# A minibinder for a Flavobacteriaceae copper amine oxidase-like domain protein

The target is a copper amine oxidase-like N-terminal domain-containing protein from Flavobacteriaceae, and the sequence here may be just one domain of it.

Target sequence: MSIISIKAIVDVVAVLSNNTLEKNLYLMDNNKLNGSDKEGTANLETAIEKGDELVWSAFGLEVESYVEINTIKVNKTYVTQPVKSYYDGTNIPFWTATVLKAPAKKLGYTIDFNVGDTKTVFSVTNGPSIKSIIKKK

The site spans strands and neighbouring loops, with hydrophobic side chains bordered by charged and polar ones. The binder is a 64-residue miniprotein with three helices.

Starting binder: MDAIEEMLESFVDIMEERLGPMDPESREELASILERMLNSPDEEEVYREFVELLRRIRREARRR

Here is the predicted structure of the unmutated complex.
């Protein structure tokens, strides 16, 4: 049972200039040891097991750039509905969920981001995914 | 190289490809900051360090 931190880094200037998250989104997590893969891309594969806590947060590449997770859409059979919280004493948001069941096969999910302002939304649909941990021998 | 070091090197490789060349010292410093971002509950301080490092890296890349 682990806390799995998923970080999204967004090149806000490029997203707004090119009107796309493609190649302007970097995802990483802290679970490489257990099988996470494709770090640095929008196709991050996060290895999970029942009882794990997932924590998402997002950062911009530039000082004073605005990006925030708008919502996270993941199959509720496997992961509880992600909910937004804030770090104590700050306006810095993060999103959490609990793993109910690890999927038998890699399963894509969606992250929606507000980029540039609170009304402009960009989505990465079925780019990032969850999968079962890799058992060690 | 352990799994976290492997992940950080892969991540930095992609950032270098998209943002421009980095010398070995800058790559190591970036990997260290990324690791702290993954492990830190107080993201504001680490984020400021991250942005300052990227600003420096981009400035040095333009001078080449």
């Amino acid at each position: 049972m682990s806390i799995i931190s998923i970080k999204a880094i967004v090149d806000v200037v490029a997203v707004l200039s090119n009107n796309t998250l493609e190649k302007n989104l970097y995802l990483m997590d802290n679970n490489k040891l257990n099988g996470s893969d494709k770090e640095g891309t929008a196709n991050l594969e996060t290895a999970i097991e029942k009882g794990d806590e997932l924590v998402w947060s997002a950062f911009g590449l530039e000082v004073e750039s605005y990006v925030e997770i708008n919502t996270i859409k993941v199959n509720k059979t496997y992961v509880t509905q992600p909910v937004k919280s804030y770090y104590d004493g700050t306006n810095i948001p993060f999103w959490t969920a609990t793993v109910l069941k690890a999927p038998a096969k890699k399963l894509g999910y969606t992250i929606d981001f507000n980029v540039g302002d609170t009304k402009t939304v960009f989505s990465v649909t079925n780019g990032p995914s969850i999968k079962s941990i890799i058992k060690k021998k | 190289m352990d799994a976290i070091e492997e992940m950080l090197e892969s991540f930095v490789d992609i950032m270098e490809e998209r943002l421009g060349p980095m010398d070995p010292e800058s790559r190591e410093e970036l990997a260290s900051i990324l690791e702290r971002m993954l492990n830190s509950p107080d993201e504001e301080e680490v984020y400021r360090e991250f942005v300052e490092l990227l600003r420096r890296i981009r400035r040095e890349a333009r001078r080449r």

Initially, helix 1 lies along target Tyr26, Met28 and Glu39, and helix 2 meets target Met28 and Phe59. Helix 3 reaches from target Lys7 to the loop carrying Leu61, Glu62 and Val63.

Each candidate makes one or more swaps in the baseline, the best binder so far. All structures and binding outcomes here are computational estimates, and none has been measured.

## 1. Ile14His and Leu19Met

Together, these helix 1 swaps are predicted to weaken binding. In the baseline, binder Ile14 rests against target Tyr26 and Gly40, and binder Leu19 against target Leu61. The candidate cannot be placed reliably, so its contacts are unknown. Polar histidine may be a poor substitute for isoleucine here, but neither swap is tested alone.

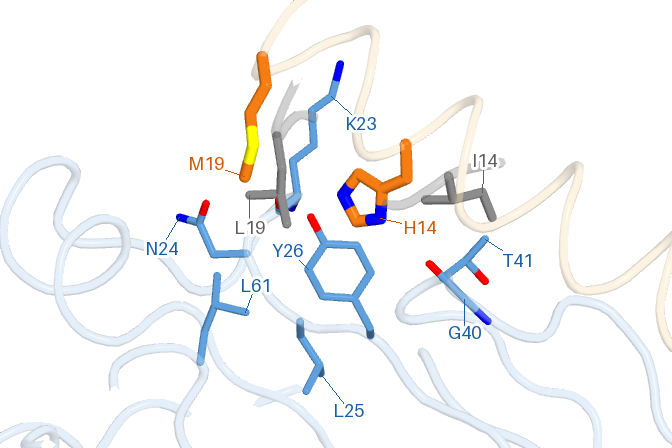
Ile14His and Leu19Met near target Tyr26, Gly40 and Leu61, with old side chains gray, new ones orange and target residues blue. Here and below, any dashes link polar atoms that lie close in one sampled model; the text follows the consensus of the predictions, so the two can differ.

## 2. Ile4Tyr and Phe11Leu

This helix 1 pair comes out behind in the prediction. Binder Phe11 covers target Ile9, Tyr26, Met28 and Gly40, whereas the smaller leucine reaches Met28 and Glu39. Binder Tyr4 only grazes target Lys32. Reduced packing along the helix may outweigh the hydrogen bonds that binder Arg18 gains to target Asn24 and Tyr26. The starting design remains the baseline.

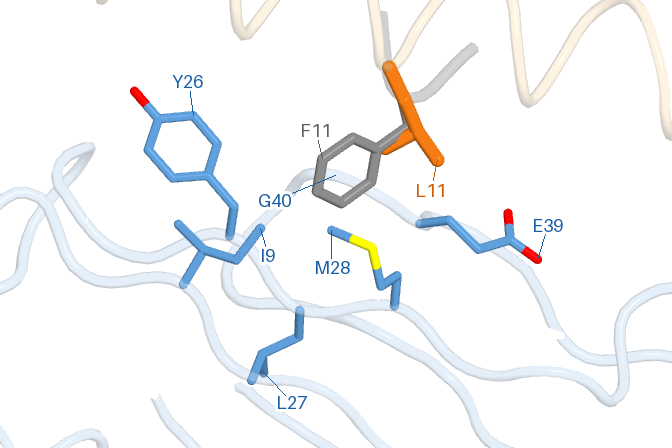
Phe11Leu beside target Ile9, Tyr26, Met28 and Glu39.

## 3. Pro41Val

Pro41Val, in the loop between helices 2 and 3, is favored by the calculation and enters the baseline. The proline brushes target Tyr87, and the valine has no steady partner, so direct contacts do not explain the gain. Removing proline's backbone constraint may let the helices settle differently: binder Ile4 now meets target Leu33 and binder Val51 meets target Glu62, although some helix 1 packing is lost.

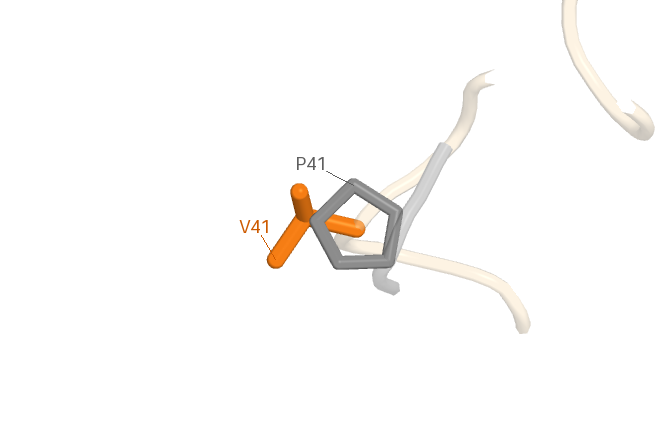
Pro41Val, with the old binder overlaid on the new pose and no target residue near enough to draw.

## 4. Met15Leu, Arg18Lys, Ser40Glu and Tyr47Arg

Predicted binding is stronger with these four swaps, and all are carried forward. In the binder's loop, Ser40 has no steady contact, but Glu40 forms a salt bridge with target Lys7 and hydrogen bonds to target Ser5 and Tyr87. On helix 1, Lys18 trades arginine's hydrogen bond to the target Lys23 backbone for a salt bridge with target Asp11 and a hydrogen bond to Asn24.

Binder Leu15 keeps methionine's contact with target Tyr26. On helix 3, Arg47 stays against target Phe59 and bonds to the backbone of target Ala58 instead of Gly60. The new charge pairs plausibly help, though no swap can be credited alone.

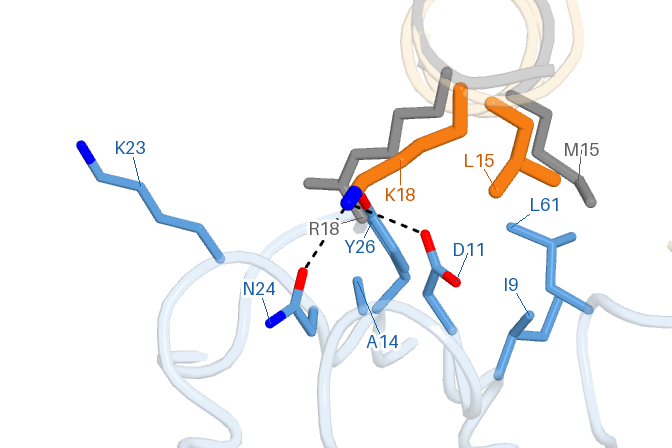
Arg18Lys and Met15Leu near target Asp11, Asn24 and Tyr26, with the old binder overlaid on the new pose.

## 5. Glu43Asp and Leu54Ala

The calculation strongly disfavors this helix 3 pair. Binder Glu43 forms a salt bridge with target Lys7 and lies against Tyr87 and Ile92, while binder Leu54 leans on target Leu61 and Glu62. Shortening both could loosen the helix at two separate points, but there is no trustworthy pose to confirm it.

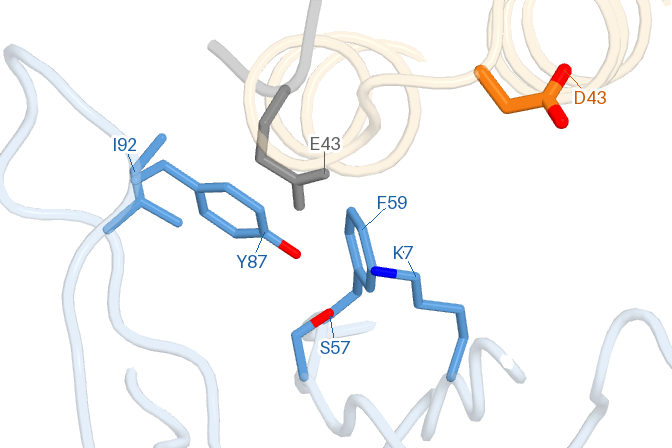
Glu43Asp overlaid on the baseline pose, near target Lys7, Tyr87 and Ile92.

## 6. Glu40Lys and Leu54Ile

With Glu40Lys in the loop and Leu54Ile on helix 3, predicted binding is far weaker. The candidate's placement is uncertain. Reversing the charge would replace the salt bridge to target Lys7 with likely repulsion, and isoleucine, which branches nearer the backbone, may fit target Leu61 less well than leucine.

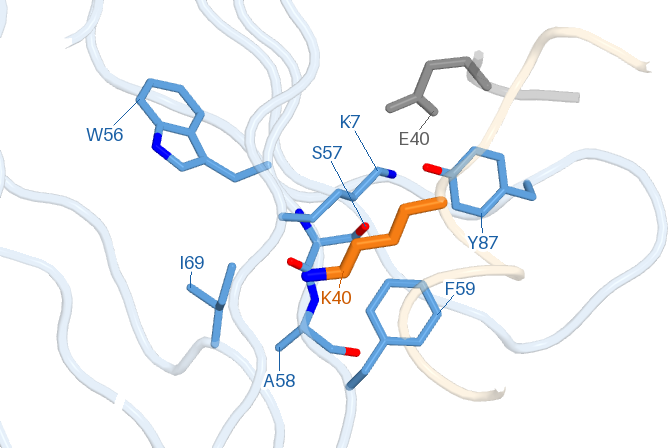
Glu40Lys overlaid on the baseline pose, near target Lys7, Ser57 and Tyr87.

## 7. Leu38Phe and Glu40Asp

This candidate falls far behind in the prediction. On helix 2, Phe38 keeps leucine's packing against target Met28, Asp29 and Asn30 and adds Ser5 and Lys7, but its backbone no longer hydrogen bonds to Asn30. Binder Asp40 holds none of glutamate's contacts. Since the charge is unchanged, aspartate may simply be too short, or the bulky phenylalanine may crowd it out.

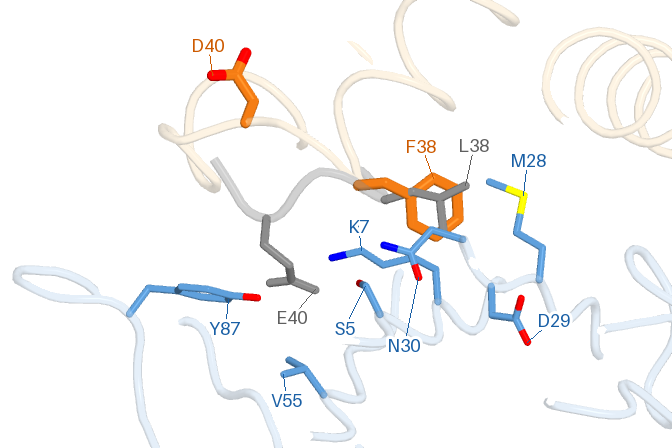
Leu38Phe and Glu40Asp among target Ser5, Lys7, Asn30 and Tyr87.

## 8. Ala3Glu, Lys18Arg, Glu49Asp and Leu54Ile

These swaps on helices 1 and 3 are predicted to weaken binding greatly. No dependable pose emerges. Binder Ala3 and Glu49 have little or no target contact in the baseline, which points tentatively to the other two positions: Lys18 pairs with target Asp11, and binder Leu54 sits against target Leu61.

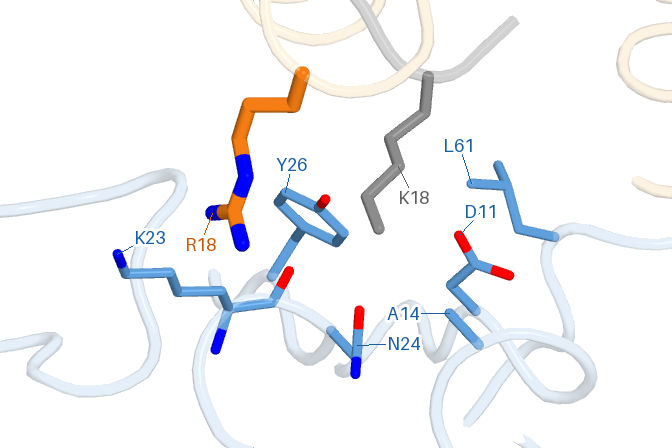
Lys18Arg overlaid on the baseline pose, near target Asp11, Asn24 and Tyr26.

## 9. Leu38Phe and Glu43Asp

Predicted binding drops sharply with this pair. Binder Phe38 again spreads onto target Ser5 and Lys7 and loses the backbone hydrogen bond to target Asn30. Binder Asp43 gives up the salt bridge with target Lys7 and only skims Ile92. The whole binder shifts, suggesting that extra bulk at one position, less reach at the other, or both disturb the fit.

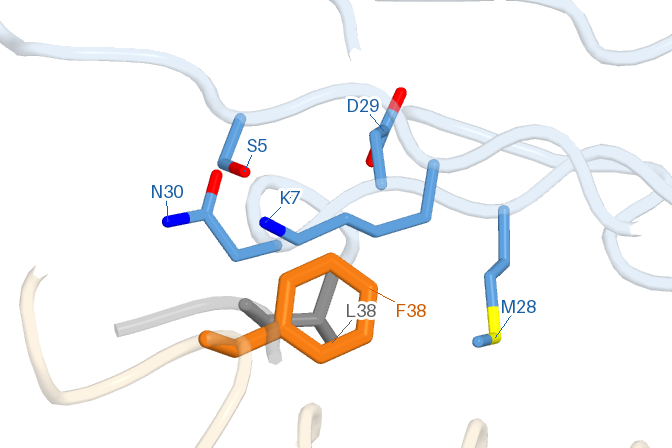
Leu38Phe against target Ser5, Lys7, Met28, Asp29 and Asn30.

## 10. Glu43Asn

On its own, Glu43Asn is heavily disfavored by the calculation. The complex cannot be modelled with confidence, but the single swap shows how sensitive this end of helix 3 is. Asparagine is shorter and neutral, so it cannot form the salt bridge with target Lys7 and may also fall short of target Tyr87 and Ile92.

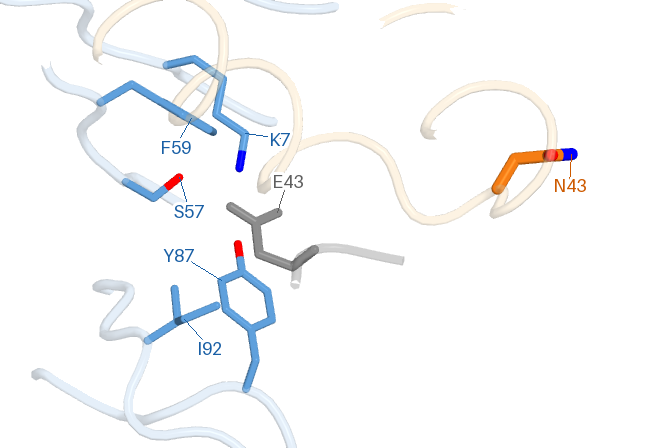
Glu43Asn overlaid on the baseline pose, near target Lys7, Tyr87 and Ile92.

## 11. Leu15Tyr and Glu43Tyr

The two tyrosines put this candidate far behind in the prediction. Binder Tyr43 retains packing with target Tyr87 and Ile92 and hydrogen bonds to Ser57, but has no salt bridge. On helix 1, Tyr15 meets target Ile9 and Leu61 instead of Tyr26, and binder Lys18 loses its hydrogen bond to target Asn24. Either ring may be too bulky for its place.

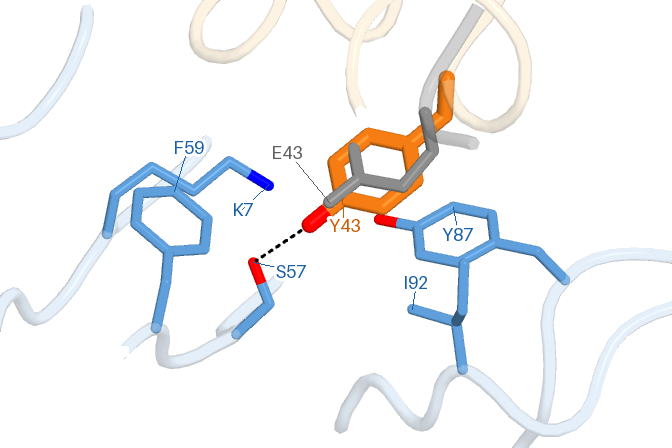
Glu43Tyr beside target Lys7, Ser57, Tyr87 and Ile92.

## 12. Leu38Arg, Glu43Gln, Leu54Val and Arg58Lys

This set is predicted to weaken binding by a wide margin. Binder Arg38 and Lys58 gain salt bridges with target Glu39 and Glu62, respectively. However, binder Gln43 merely touches target Lys7 and leaves Tyr87 and Ile92, binder Val54 keeps only target Leu61, and binder Glu40 loses its hydrogen bond to target Ser5. The added charge pairs apparently fail to compensate.

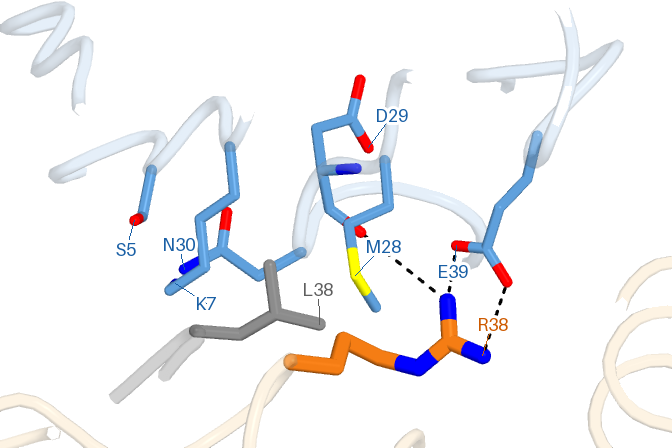
Leu38Arg near target Met28, Asp29, Asn30 and Glu39.

## 13. Ile4Val and Glu43Asn

Predicted binding is much weaker with these swaps, leaving candidate 4 as the baseline. Without a reliable pose, it is unclear whether binder Val4 keeps isoleucine's contact with target Leu33. Glu43Asn alone already causes a large predicted loss, so this result says little about valine.

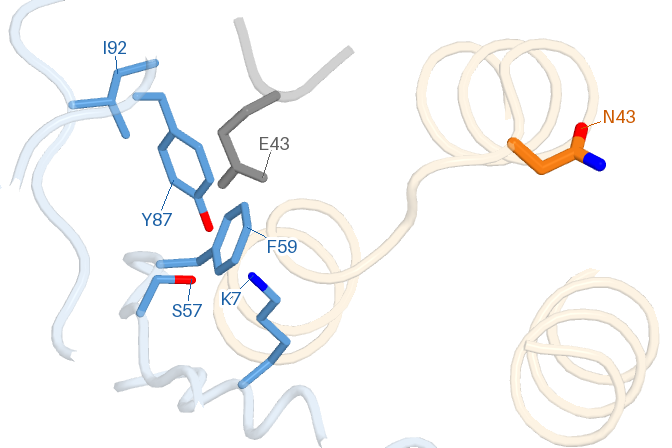
Glu43Asn overlaid on the baseline pose, with target Lys7, Phe59 and Tyr87.

## 14. Glu43Met and Val51Asp

This helix 3 pair comes out ahead in the prediction and joins the baseline. Binder Met43 lies against target Tyr87 without glutamate's salt bridge, while binder Asp51, like valine, hardly reaches target Val63. A charge at binder position 43 is therefore dispensable in this setting.

A long, flexible side chain may suit it better than short aspartate and asparagine or bulky tyrosine. Length may not suffice, since the glutamine candidate falls behind, and a contribution from Asp51 cannot be excluded.

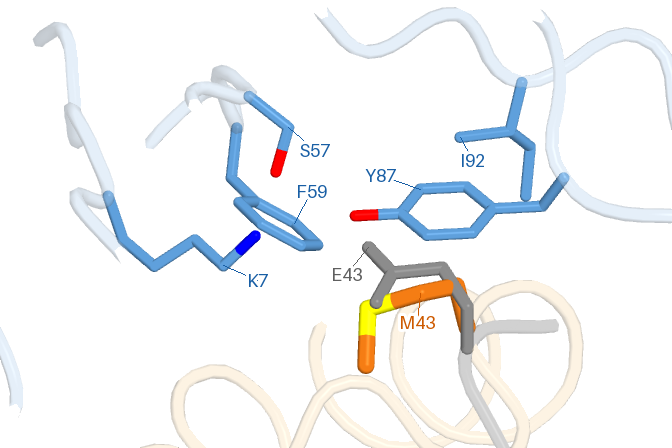
Glu43Met beside target Lys7, Phe59 and Tyr87.

## 15. Ala3Gln, Leu34Met, Leu38Asn and Arg58Lys

The calculation strongly disfavors this combination. On helix 2, Leu34 and Leu38 both cover target Met28, whereas binder Met34 has no steady contact and Asn38 only brushes target Ser5. Binder Lys58 lacks arginine's salt bridge with target Glu62, and binder Gln3 meets target Asn30 instead of Leu33. The pose shifts, plausibly because helix 2 loses its hydrophobic footing.

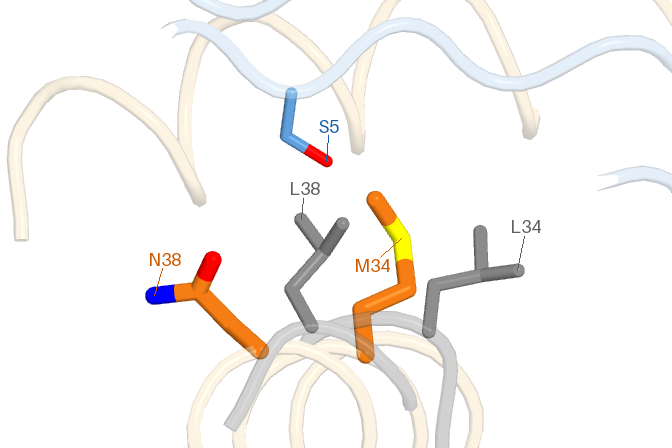
Leu38Asn and Leu34Met with target Ser5, the old binder overlaid on the new pose.

## 16. Ile4Tyr and Phe11Val

These helix 1 swaps are predicted to strengthen binding, and both are kept. Binder Tyr4 settles against target Asn30 and Leu33, where isoleucine makes only glancing contact with that loop. Binder Val11 retains just target Met28 and Glu39 from phenylalanine's broad footprint, and binder Met7 gains target Lys32.

The smaller residue may let the start of the helix sit closer. Candidate 2 also has Tyr4 yet falls behind, so the difference could lie in valine versus leucine or in the swaps adopted since.

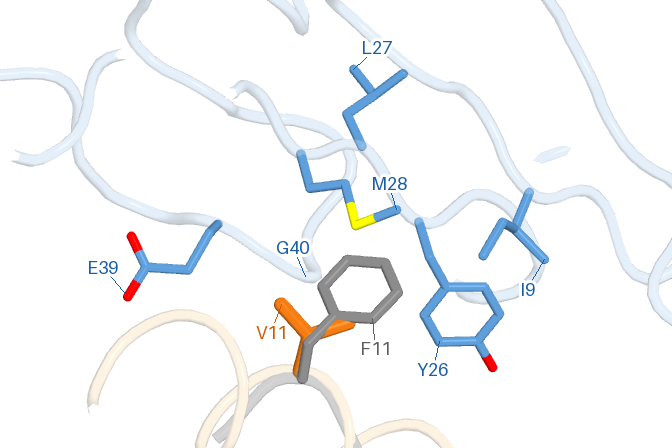
Phe11Val beside target Tyr26, Met28 and Glu39.

## 17. Glu28Arg

Glu28Arg, on helix 2, leaves predicted binding essentially unchanged and is not adopted. Neither side chain has a steady contact with the target, which probably explains why the charge reversal is tolerated. Binder Met43 loses contact with target Phe59 at no evident cost.

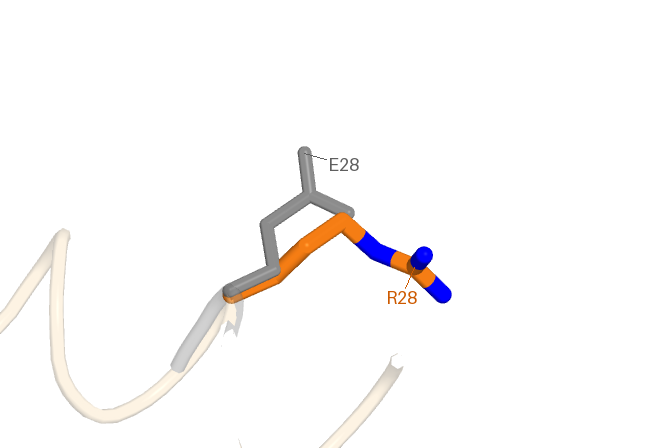
Glu28Arg, with no target residue near enough to draw.

## 18. Ala3Leu, Val11Ile, Glu40Arg and Val46Ile

With these four swaps, the candidate comes out far behind in the prediction. Binder Arg40 lies against target Ile3 and Ser5, without glutamate's salt bridge to Lys7 or hydrogen bonds to Ser5 and Tyr87. The other changes look milder: binder Leu3 rests on target Lys32 and Leu33, binder Ile11 keeps valine's partners, and binder Ile46 has no steady contact. Losing the polar network is the likeliest cause, though it is not isolated.

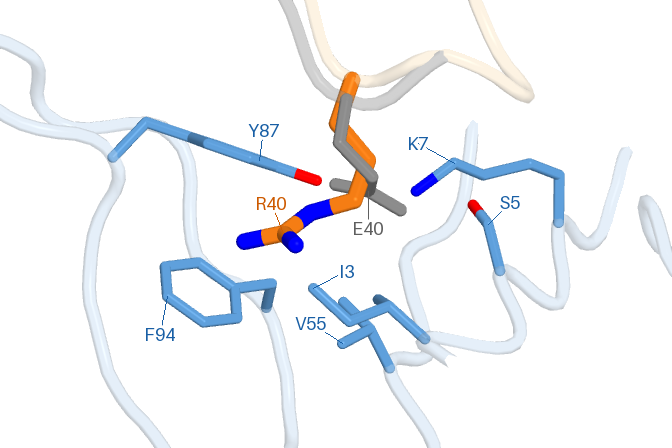
Glu40Arg near target Ile3, Ser5, Lys7 and Tyr87.

## The resulting design

Candidate 16 is the overall best, with far stronger predicted binding than the start and a confidently modelled interface. It carries Ile4Tyr, Phe11Val, Met15Leu, Arg18Lys, Ser40Glu, Pro41Val, Glu43Met, Tyr47Arg and Val51Asp.

Final binder: MDAYEEMLESVVDILEEKLGPMDPESREELASILERMLNEVDMEEVRREFDELLRRIRREARRR

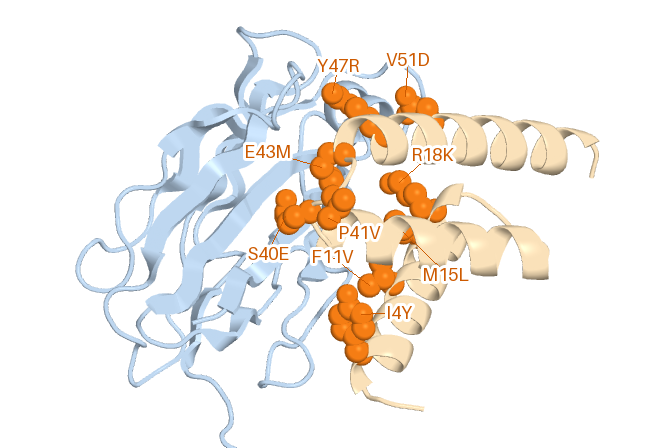
The final complex, with the target pale blue, the binder pale orange and side chains that differ from the start as orange spheres.

## What this target wants from a binder

The predictions favor a largely aliphatic central face. Binder Val11, Leu34, Met37 and Leu38 surround target Met28, binder Ile14 and Leu15 cover target Tyr26, and binder Leu19 and Leu54 meet target Leu61. Aromatic rings extend that face, with binder Tyr4 on target Asn30 and Leu33 and binder Phe50 on target Ile9 and Phe59.

Around it, they favor complementary charges with enough reach: binder Glu40 for target Lys7, binder Lys18 for target Asp11, and binder Arg58 for target Glu62. Binder position 43 does well with methionine or glutamate against target Tyr87, and position 41 does better with valine than proline.

The clearest thing to avoid in the binder is asparagine at 43. The predictions also disfavor candidates with aspartate, glutamine or tyrosine there, a positive or shortened side chain at 40, or replacements for leucine at 38 and 54. Those warnings are less certain, because each rests on swaps made in combination.